Side-chain recognition between a minibinder and a BLUF domain

The target was a BLUF domain-containing protein from Sphingomicrobium astaxanthinifaciens: MLRQIMYSSYATSPMSPTSIELLLRKARRANETNEITGLLIHSKSRFIQIFEGPSHAVNDLLRKIECDPRHHSMKIIHDRRSAFRAFPDWEMGFEDNPSPTANDVVVQSMIRMLNSLPVAKAA

The starting design was a 64-residue minibinder: SIRYYRRKDGSPYGNTPAARKIAVKVARYPIDLFLEYLYKEAGGSKKKLKKIDKLAKELYALLQ

Computed backbone of the complex, before any changes:
């Protein structure tokens, strides 16, 4: 049985491109071992991610994400069980402040979704 | 670079019409899930529903 998660969150502090790349490499290796696929976008100190995989692997990854101090105010947008993958051919992708080119409709749509969410207060 | 719908060997889908057709299908799924979430969160508020309807038009327009 598969589990599919979509969430958004806020970076705790500005992240360098190097720190973000190290985060992605670590997550990608764990996800490949556990058959997790998805896409993580970081834009303007916010994250939006969608991912899916075997329920046990997704459960473990979600706990790691929830406890990761590099972000806060995590909000689950979607949490679903499924018999079939939505993204069978994906690796865990990552985009840092991606340019909204016309050729990348998935990235464009996820940036637009992220930008539609309320901005966190400075409190 | 976009890598979330690339093949397992790391090759991207190209900018061909066929690759765009695949990208549109892939993009539809997170769009539908996100809008479902927003409509549930709106709780019947007409103001929120109008904003979500506008966002839905913008998101689906990307798929054309």
């Amino acid at each position: 049985m598969l589990r599919q998660i979509m969430y958004s969150s806020y970076a705790t502090s500005p992240m360098s491109p190097t720190s973000i790349e190290l985060l992605l490499r670590k997550a990608r290796r764990a996800n490949e071992t556990n058959e997790i696929t998805g896409l993580l976008i970081h834009s303007k100190s916010r994250f939006i991610q969608i991912f899916e995989g075997p329920s046990h692997a997704v459960n473990d990854l979600l706990r790691k994400i929830e406890c990761d101090p590099r972000h806060h105010s995590m909000k689950i947008i979607h949490d679903r069980r499924s018999a079939f993958r939505a993204f069978p051919d994906w690796e865990m992708g990552f985009e840092d402040n991606p340019s909204p080119t016309a050729n990348d409709v998935v990235v464009q749509s996820m940036i637009r979704m992220l930008n539609s969410l309320p901005v966190a207060k400075a409190a | 670079s976009i890598r979330y719908y690339r093949r397992k060997d790391g090759s991207p889908y190209g900018n061909t019409p066929a690759a765009r057709k695949i990208a549109v299908k892939v993009a539809r799924y997170p769009i539908d899930l996100f809008l479902e979430y927003l409509y549930k969160e709106a709780g019947g508020s007409k103001k929120k529903l109008k904003k979500i309807d506008k966002l839905a038009k913008e998101l689906y327009a990307l798929l054309q």

The site on the target spanned strand residues such as Gln4, Met6, Ile50 and Ile77, a loop bearing Phe87 and Trp90, and a helical stretch from Val105 to Ser116. The binder met it with two helices and an N-terminal loop. All structures and outcomes here were computed, and none was confirmed by experiment. Each trial altered the parent, the best design up to that point.

In the first trial, Ile2Asn/Lys40Arg yielded a predicted binder equivalent to the parent, which was retained. Loop position 2 only grazed target Glu95 with either side chain, and Arg40, in the first helix, merely brushed target Ile77. Both positions appeared peripheral.

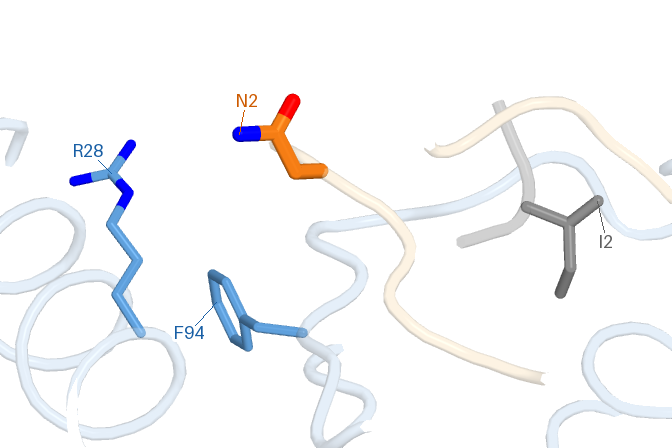
Ile2Asn near target Arg28 and Phe94, with the old side chain gray, the new one orange and target residues blue. Throughout, dashed lines are the polar contacts of just the one model drawn; a bond that most other predictions lack is treated as absent in the text.

The Arg6Pro/Tyr37Val/Leu55Met/Glu58Asp change greatly hurt predicted binding and was discarded. In the parent, binder Arg6 and Glu58 formed salt bridges with target Glu91 and Arg112, Tyr37 lay against target Lys75 and Ile77, and Leu55 against target Arg112 and Ser116. The variant could not be placed reliably, so no single substitution could be blamed.

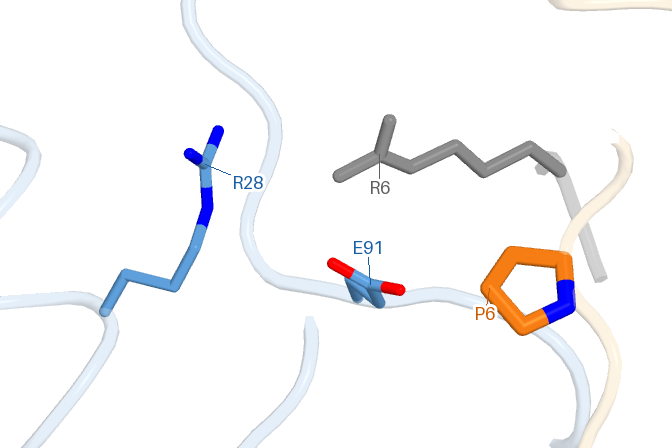
Arg6Pro, laid onto the parent's pose, with target Arg28 and Glu91.

The Arg3Tyr/Ile22Ala/Pro30Leu/Leu33Phe variant looked like a better binder in the model and became the parent. The pose shifted. Where Pro30 in the first helix had met only target Phe87, Leu30 also reached target Met6, Ile50 and Met110. In the loop, Tyr3 replaced a loosely engaged arginine and settled against target Ile20 and Leu24. Phe33 kept target His78 but lost Met6, and position 22 remained out of contact. Burial of more nonpolar surface plausibly explained the gain, although no substitution was tested alone.

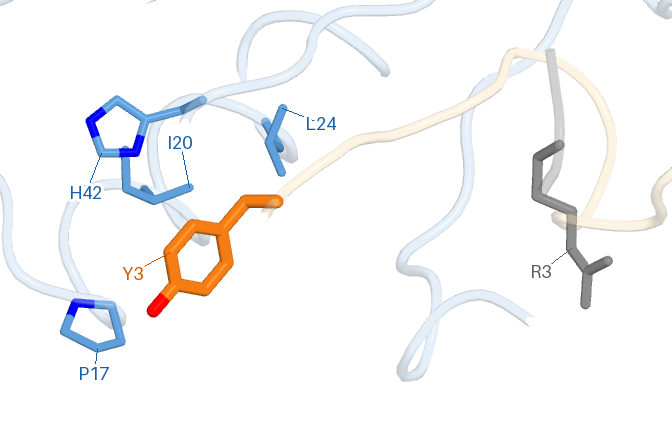
Arg3Tyr with target Pro17, Ile20, Leu24 and His42.

In modelled complexes, Tyr3Val/Ala27Met bound about as favorably as the parent and was not adopted. Val3 left target Ile20 and Leu24 for Glu95, while Met27, in the first helix, exchanged target Val105 for Ser109 and kept Val106. New contacts from binder Tyr5 may have offset losses at binder positions 26, 30 and 31.

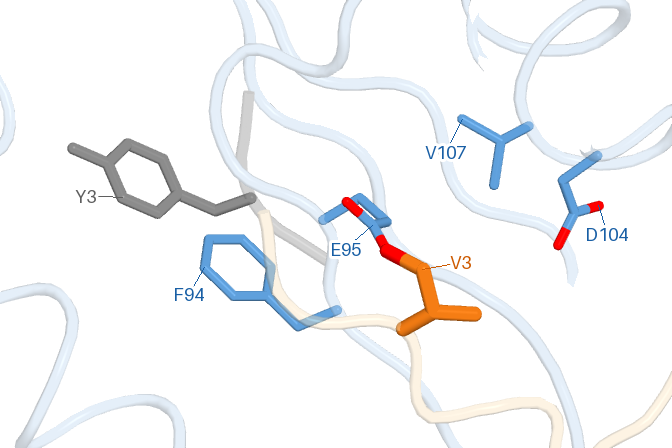
Tyr3Val with target Phe94, Glu95, Asp104 and Val107.

Ile31Leu/Leu59Val was predicted to leave a poorer binder, so the parent stood. Both positions faced the target helix. Leu31 kept target Met113 but lost Ser109, which Val59 picked up, and the salt bridge from binder Glu58 to target Arg112 disappeared. Even conservative exchanges apparently disturbed the fit between the helices.

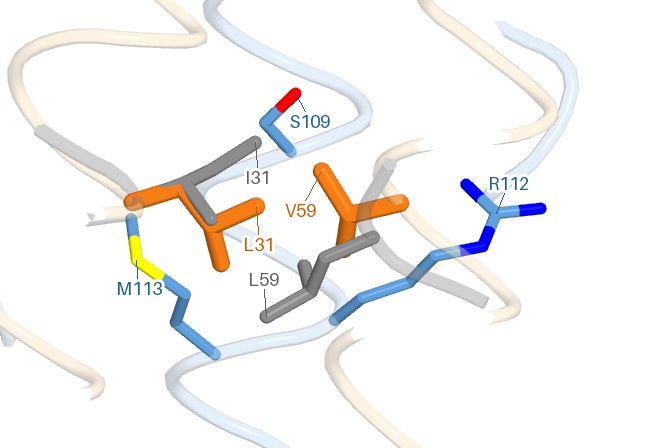
Leu59Val and Ile31Leu with target Ser109, Arg112 and Met113.

With Tyr5Phe/Arg6Lys, the computed complex held much as before, and the parent was kept. Phe5 lacked the hydroxyl for tyrosine's hydrogen bond to target Gln49 but nestled among target Leu39, Trp90, Val106 and Val107. Lys6 made a backbone hydrogen bond with target Glu91. The loop seemed to have several comparable arrangements.

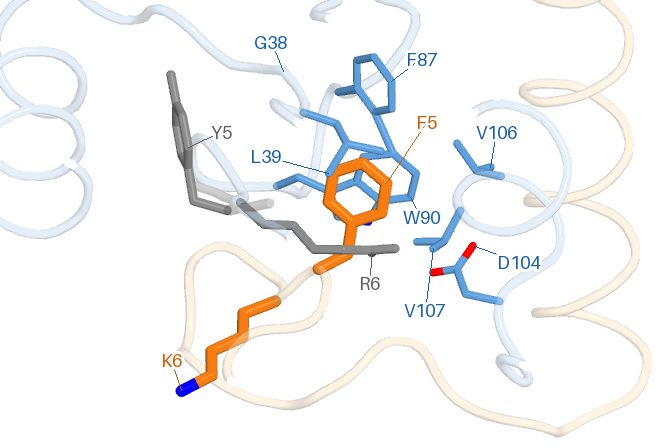
Tyr5Phe and Arg6Lys with target residues including Leu39, Trp90, Val106 and Val107.

Val26Thr/Tyr29Phe, in the first helix, yielded a predicted binder on a par with the parent and was set aside. Thr26, similar in shape to valine, kept target Phe87 and Val106 and added a hydrogen bond to the backbone of target Ala86. Phe29 lost the hydrogen bond to target Gln4 but still rested on Gln4 and Ala86, suggesting that the ring mattered more than its hydroxyl.

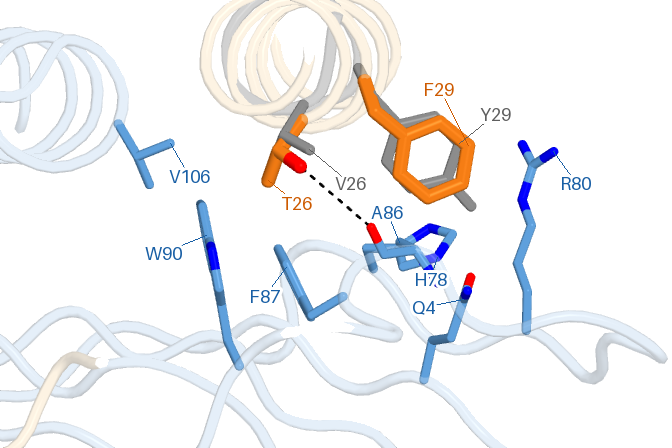
Val26Thr and Tyr29Phe with target residues including Gln4, Ala86, Phe87 and Val106.

The Asp9Glu/Phe34Leu change hurt predicted binding and was dropped. Loop position 9 made no lasting contact in either form. Phe34, in the first helix, had spanned target Ile77, Met113 and Leu117, whereas Leu34 no longer reached Leu117. The pose shifted and binder Leu30 lost target Met6, so the smaller side chain probably underfilled this hydrophobic patch.

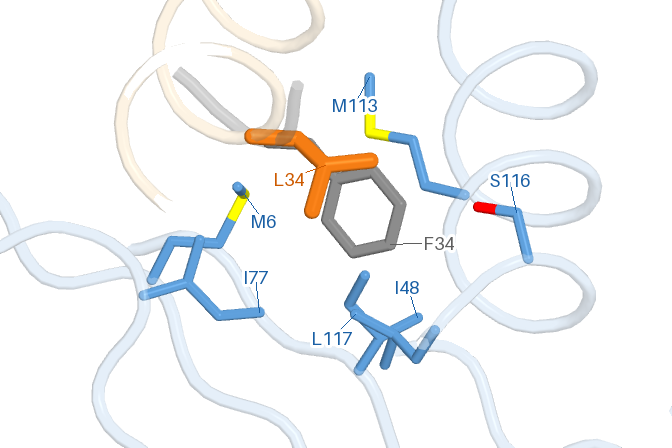
Phe34Leu with target residues including Ile77, Met113 and Leu117.

The Tyr3Leu/Tyr4Asp/Pro12Lys/Tyr13Phe variant looked neither better nor worse in the model, and the parent remained. Leu3 kept target Leu24, while Asp4 gave up tyrosine's contacts with target Leu39 and Val107. Binder Tyr5 took these over, Phe13 reached target Trp90 and Asp104, and position 12 stayed clear. Losses and gains in the loop apparently balanced.

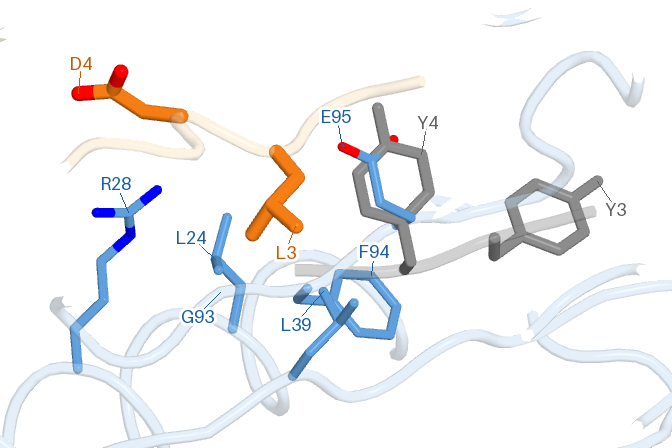
Tyr3Leu and Tyr4Asp with target residues including Leu24, Leu39, Phe94 and Glu95.

In modelled complexes, Arg6Asn/Glu58Asp bound about as favorably as the parent and was not carried forward. Asn6 hydrogen-bonded to target Glu95, where arginine had only skimmed target Trp90 and Phe94. Asp58, in the second helix, preserved the salt bridge to target Arg112 despite its shorter reach, making it an unlikely sole cause of the second trial's loss.

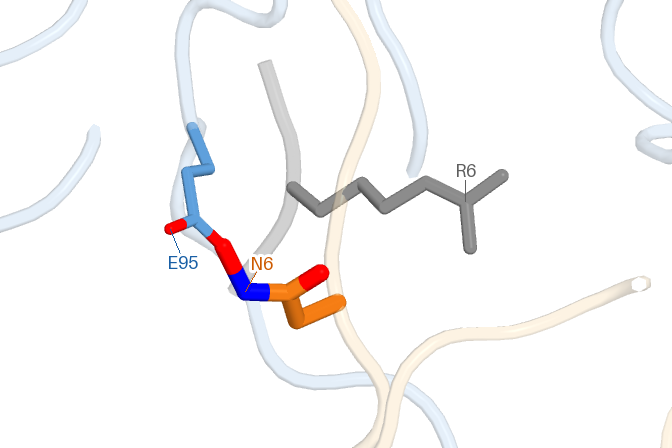
Arg6Asn with target Glu95.

Tyr5His/Phe33Ile was predicted to leave a better binder and became the parent. Ile33 kept target His78 and restored the contact with target Met6, perhaps because a branched aliphatic chain fitted the strands better than a ring. His5 gave up the hydrogen bond to target Gln49 and made only glancing contacts, while binder Tyr13 gained target Trp90. The two substitutions could not be credited separately.

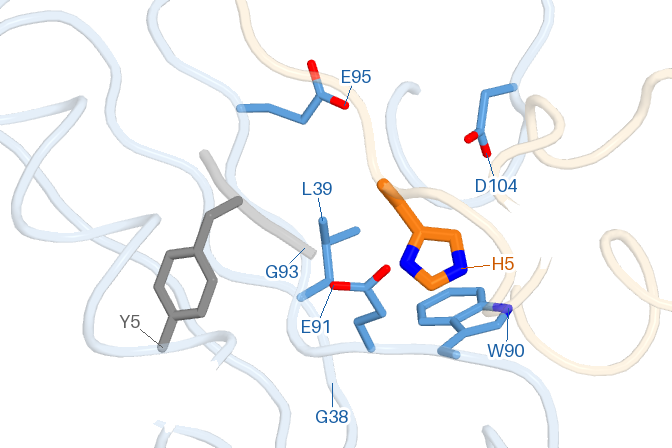
Tyr5His with target residues including Gly38, Leu39, Glu95 and Asp104.

With Ala27Val/Glu41Tyr, the computed complex weakened, and the parent was kept. Position 41 stayed away from the target. Val27 touched target Val105 and Val106 as alanine had, but binder Val26 lost target Val106 and binder Ile31 lost target Ser109. Since methionine had been tolerated at position 27, valine's branching close to the backbone, more than its size, may have wedged the helices apart.

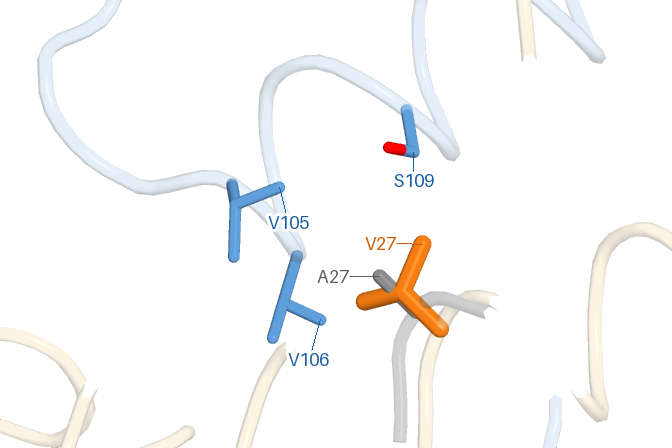
Ala27Val with target Val105, Val106 and Ser109.

Ala23Val/Ala27Gln yielded a far looser predicted binder and was discarded. Both alanines, in the first helix, had faced target Val105 and Val106. Val23 lost this light contact, and Gln27 instead hydrogen-bonded to the backbone of target Asn103. The pose shifted, separating binder Leu30 from target Met6. Added bulk and polarity probably suited this close, nonpolar approach poorly.

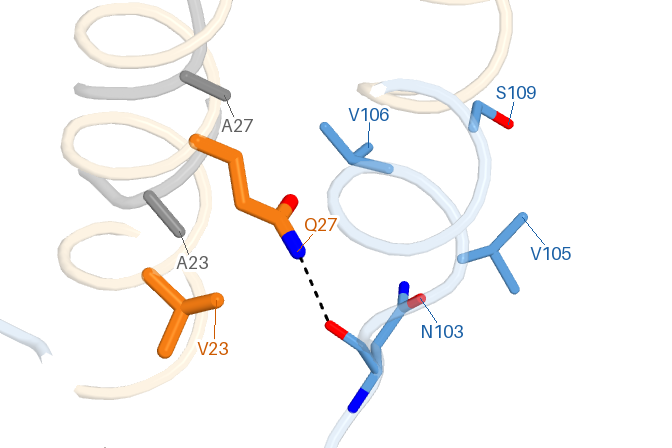
Ala27Gln and Ala23Val with target Asn103, Val105, Val106 and Ser109.

The Ser1Leu/Tyr3Lys/Leu30Lys/Glu58Leu change severely hurt predicted binding and was rejected. No dependable pose emerged. Ser1 had been marginal, but the other substitutions removed the partner of target Arg112 and put charges where binder Tyr3 and Leu30 had met nonpolar surfaces. Burying lysine among target Met6, Ile50, Phe87 and Met110 would be especially costly, though its share was not isolated.

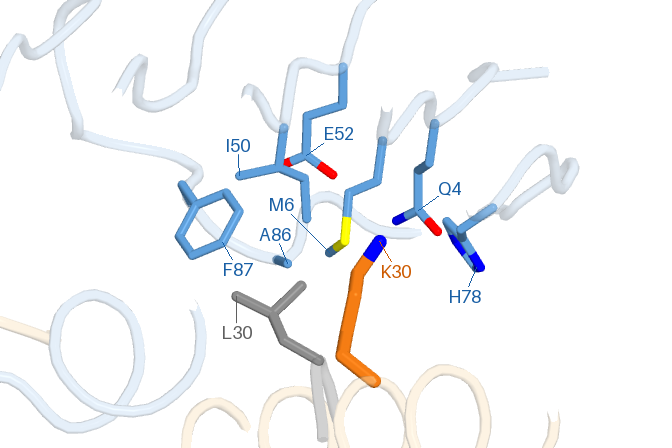
Leu30Lys with target residues including Met6, Ile50 and Phe87.

The Ala27Val/Tyr29Val variant looked like a far worse binder in the model and was dropped. The losses at binder Val26 and Ile31 seen earlier with Val27 recurred. In addition, Val29 only brushed target Ala86, whereas tyrosine had covered it and hydrogen-bonded to target Gln4 and Arg80. Losing the ring likely accounted for the steeper decline.

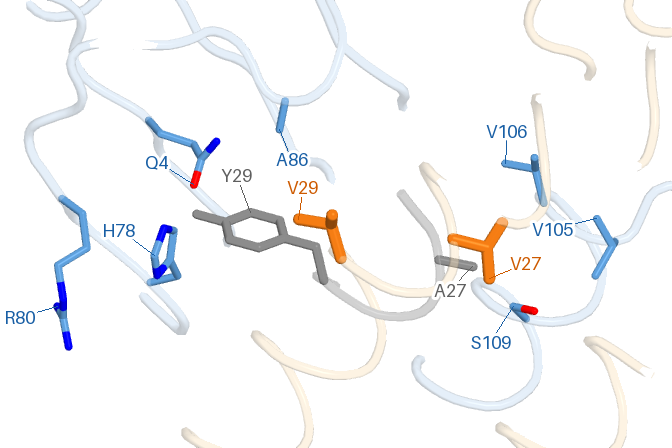
Tyr29Val and Ala27Val with target residues including Gln4, Arg80, Ala86 and Val106.

In modelled complexes, Ile2Leu/Leu38Tyr/Leu55Glu/Leu62Pro bound less favorably than the parent and was not adopted. Leu2 made no lasting contact, and Tyr38 leaned on target Leu117 and Pro118. In the second helix, Glu55 lost target Arg112, and Pro62 lost target Gln108 and Ser109. The pose shifted and the salt bridge from binder Glu58 broke, possibly because proline distorted that helix.

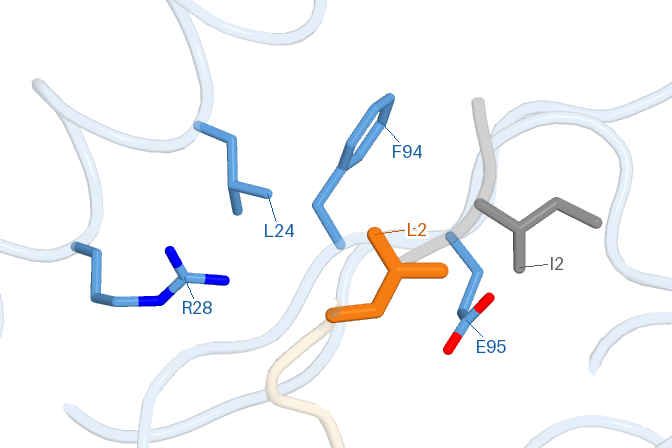
Ile2Leu with target Leu24, Arg28, Phe94 and Glu95.

The best design came from the eleventh trial and carried Arg3Tyr/Tyr5His/Ile22Ala/Pro30Leu/Leu33Ile. It had a confidently modelled interface and was predicted to bind far better than the starting design: SIYYHRRKDGSPYGNTPAARKAAVKVARYLIDIFLEYLYKEAGGSKKKLKKIDKLAKELYALLQ

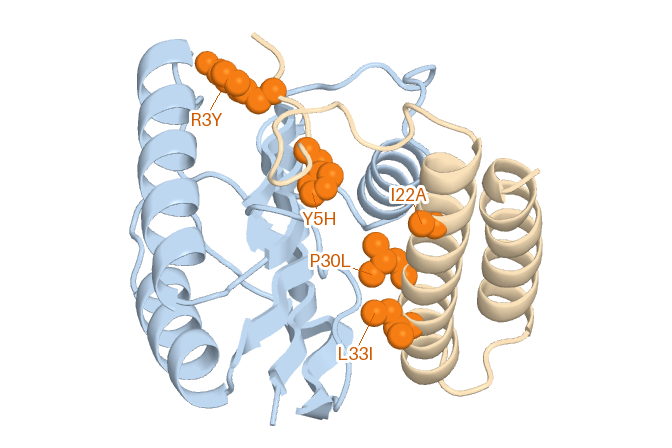
The final complex, with the target pale blue, the binder pale orange and side chains differing from the start as orange spheres.

Overall, the predictions favored a hydrophobic face on the binder's first helix: Leu30 among target Met6, Ile50, Phe87 and Met110, Ile33 against target Met6 and His78, and Phe34 reaching target Leu117. They favored an aromatic ring at binder position 29, a valine-sized residue at 26, and alanines at 23 and 27 opposite target Val105 and Val106. Along the target helix, they favored keeping binder Ile31, Leu55, Leu59 and Leu62, with an acid at 58 for target Arg112. The N-terminal loop tolerated considerable variety. Features to avoid, inferred from combined substitutions, were charge at binder position 30, smaller aliphatic residues at 29 or 34, valine or glutamine at 27, and proline in the second helix.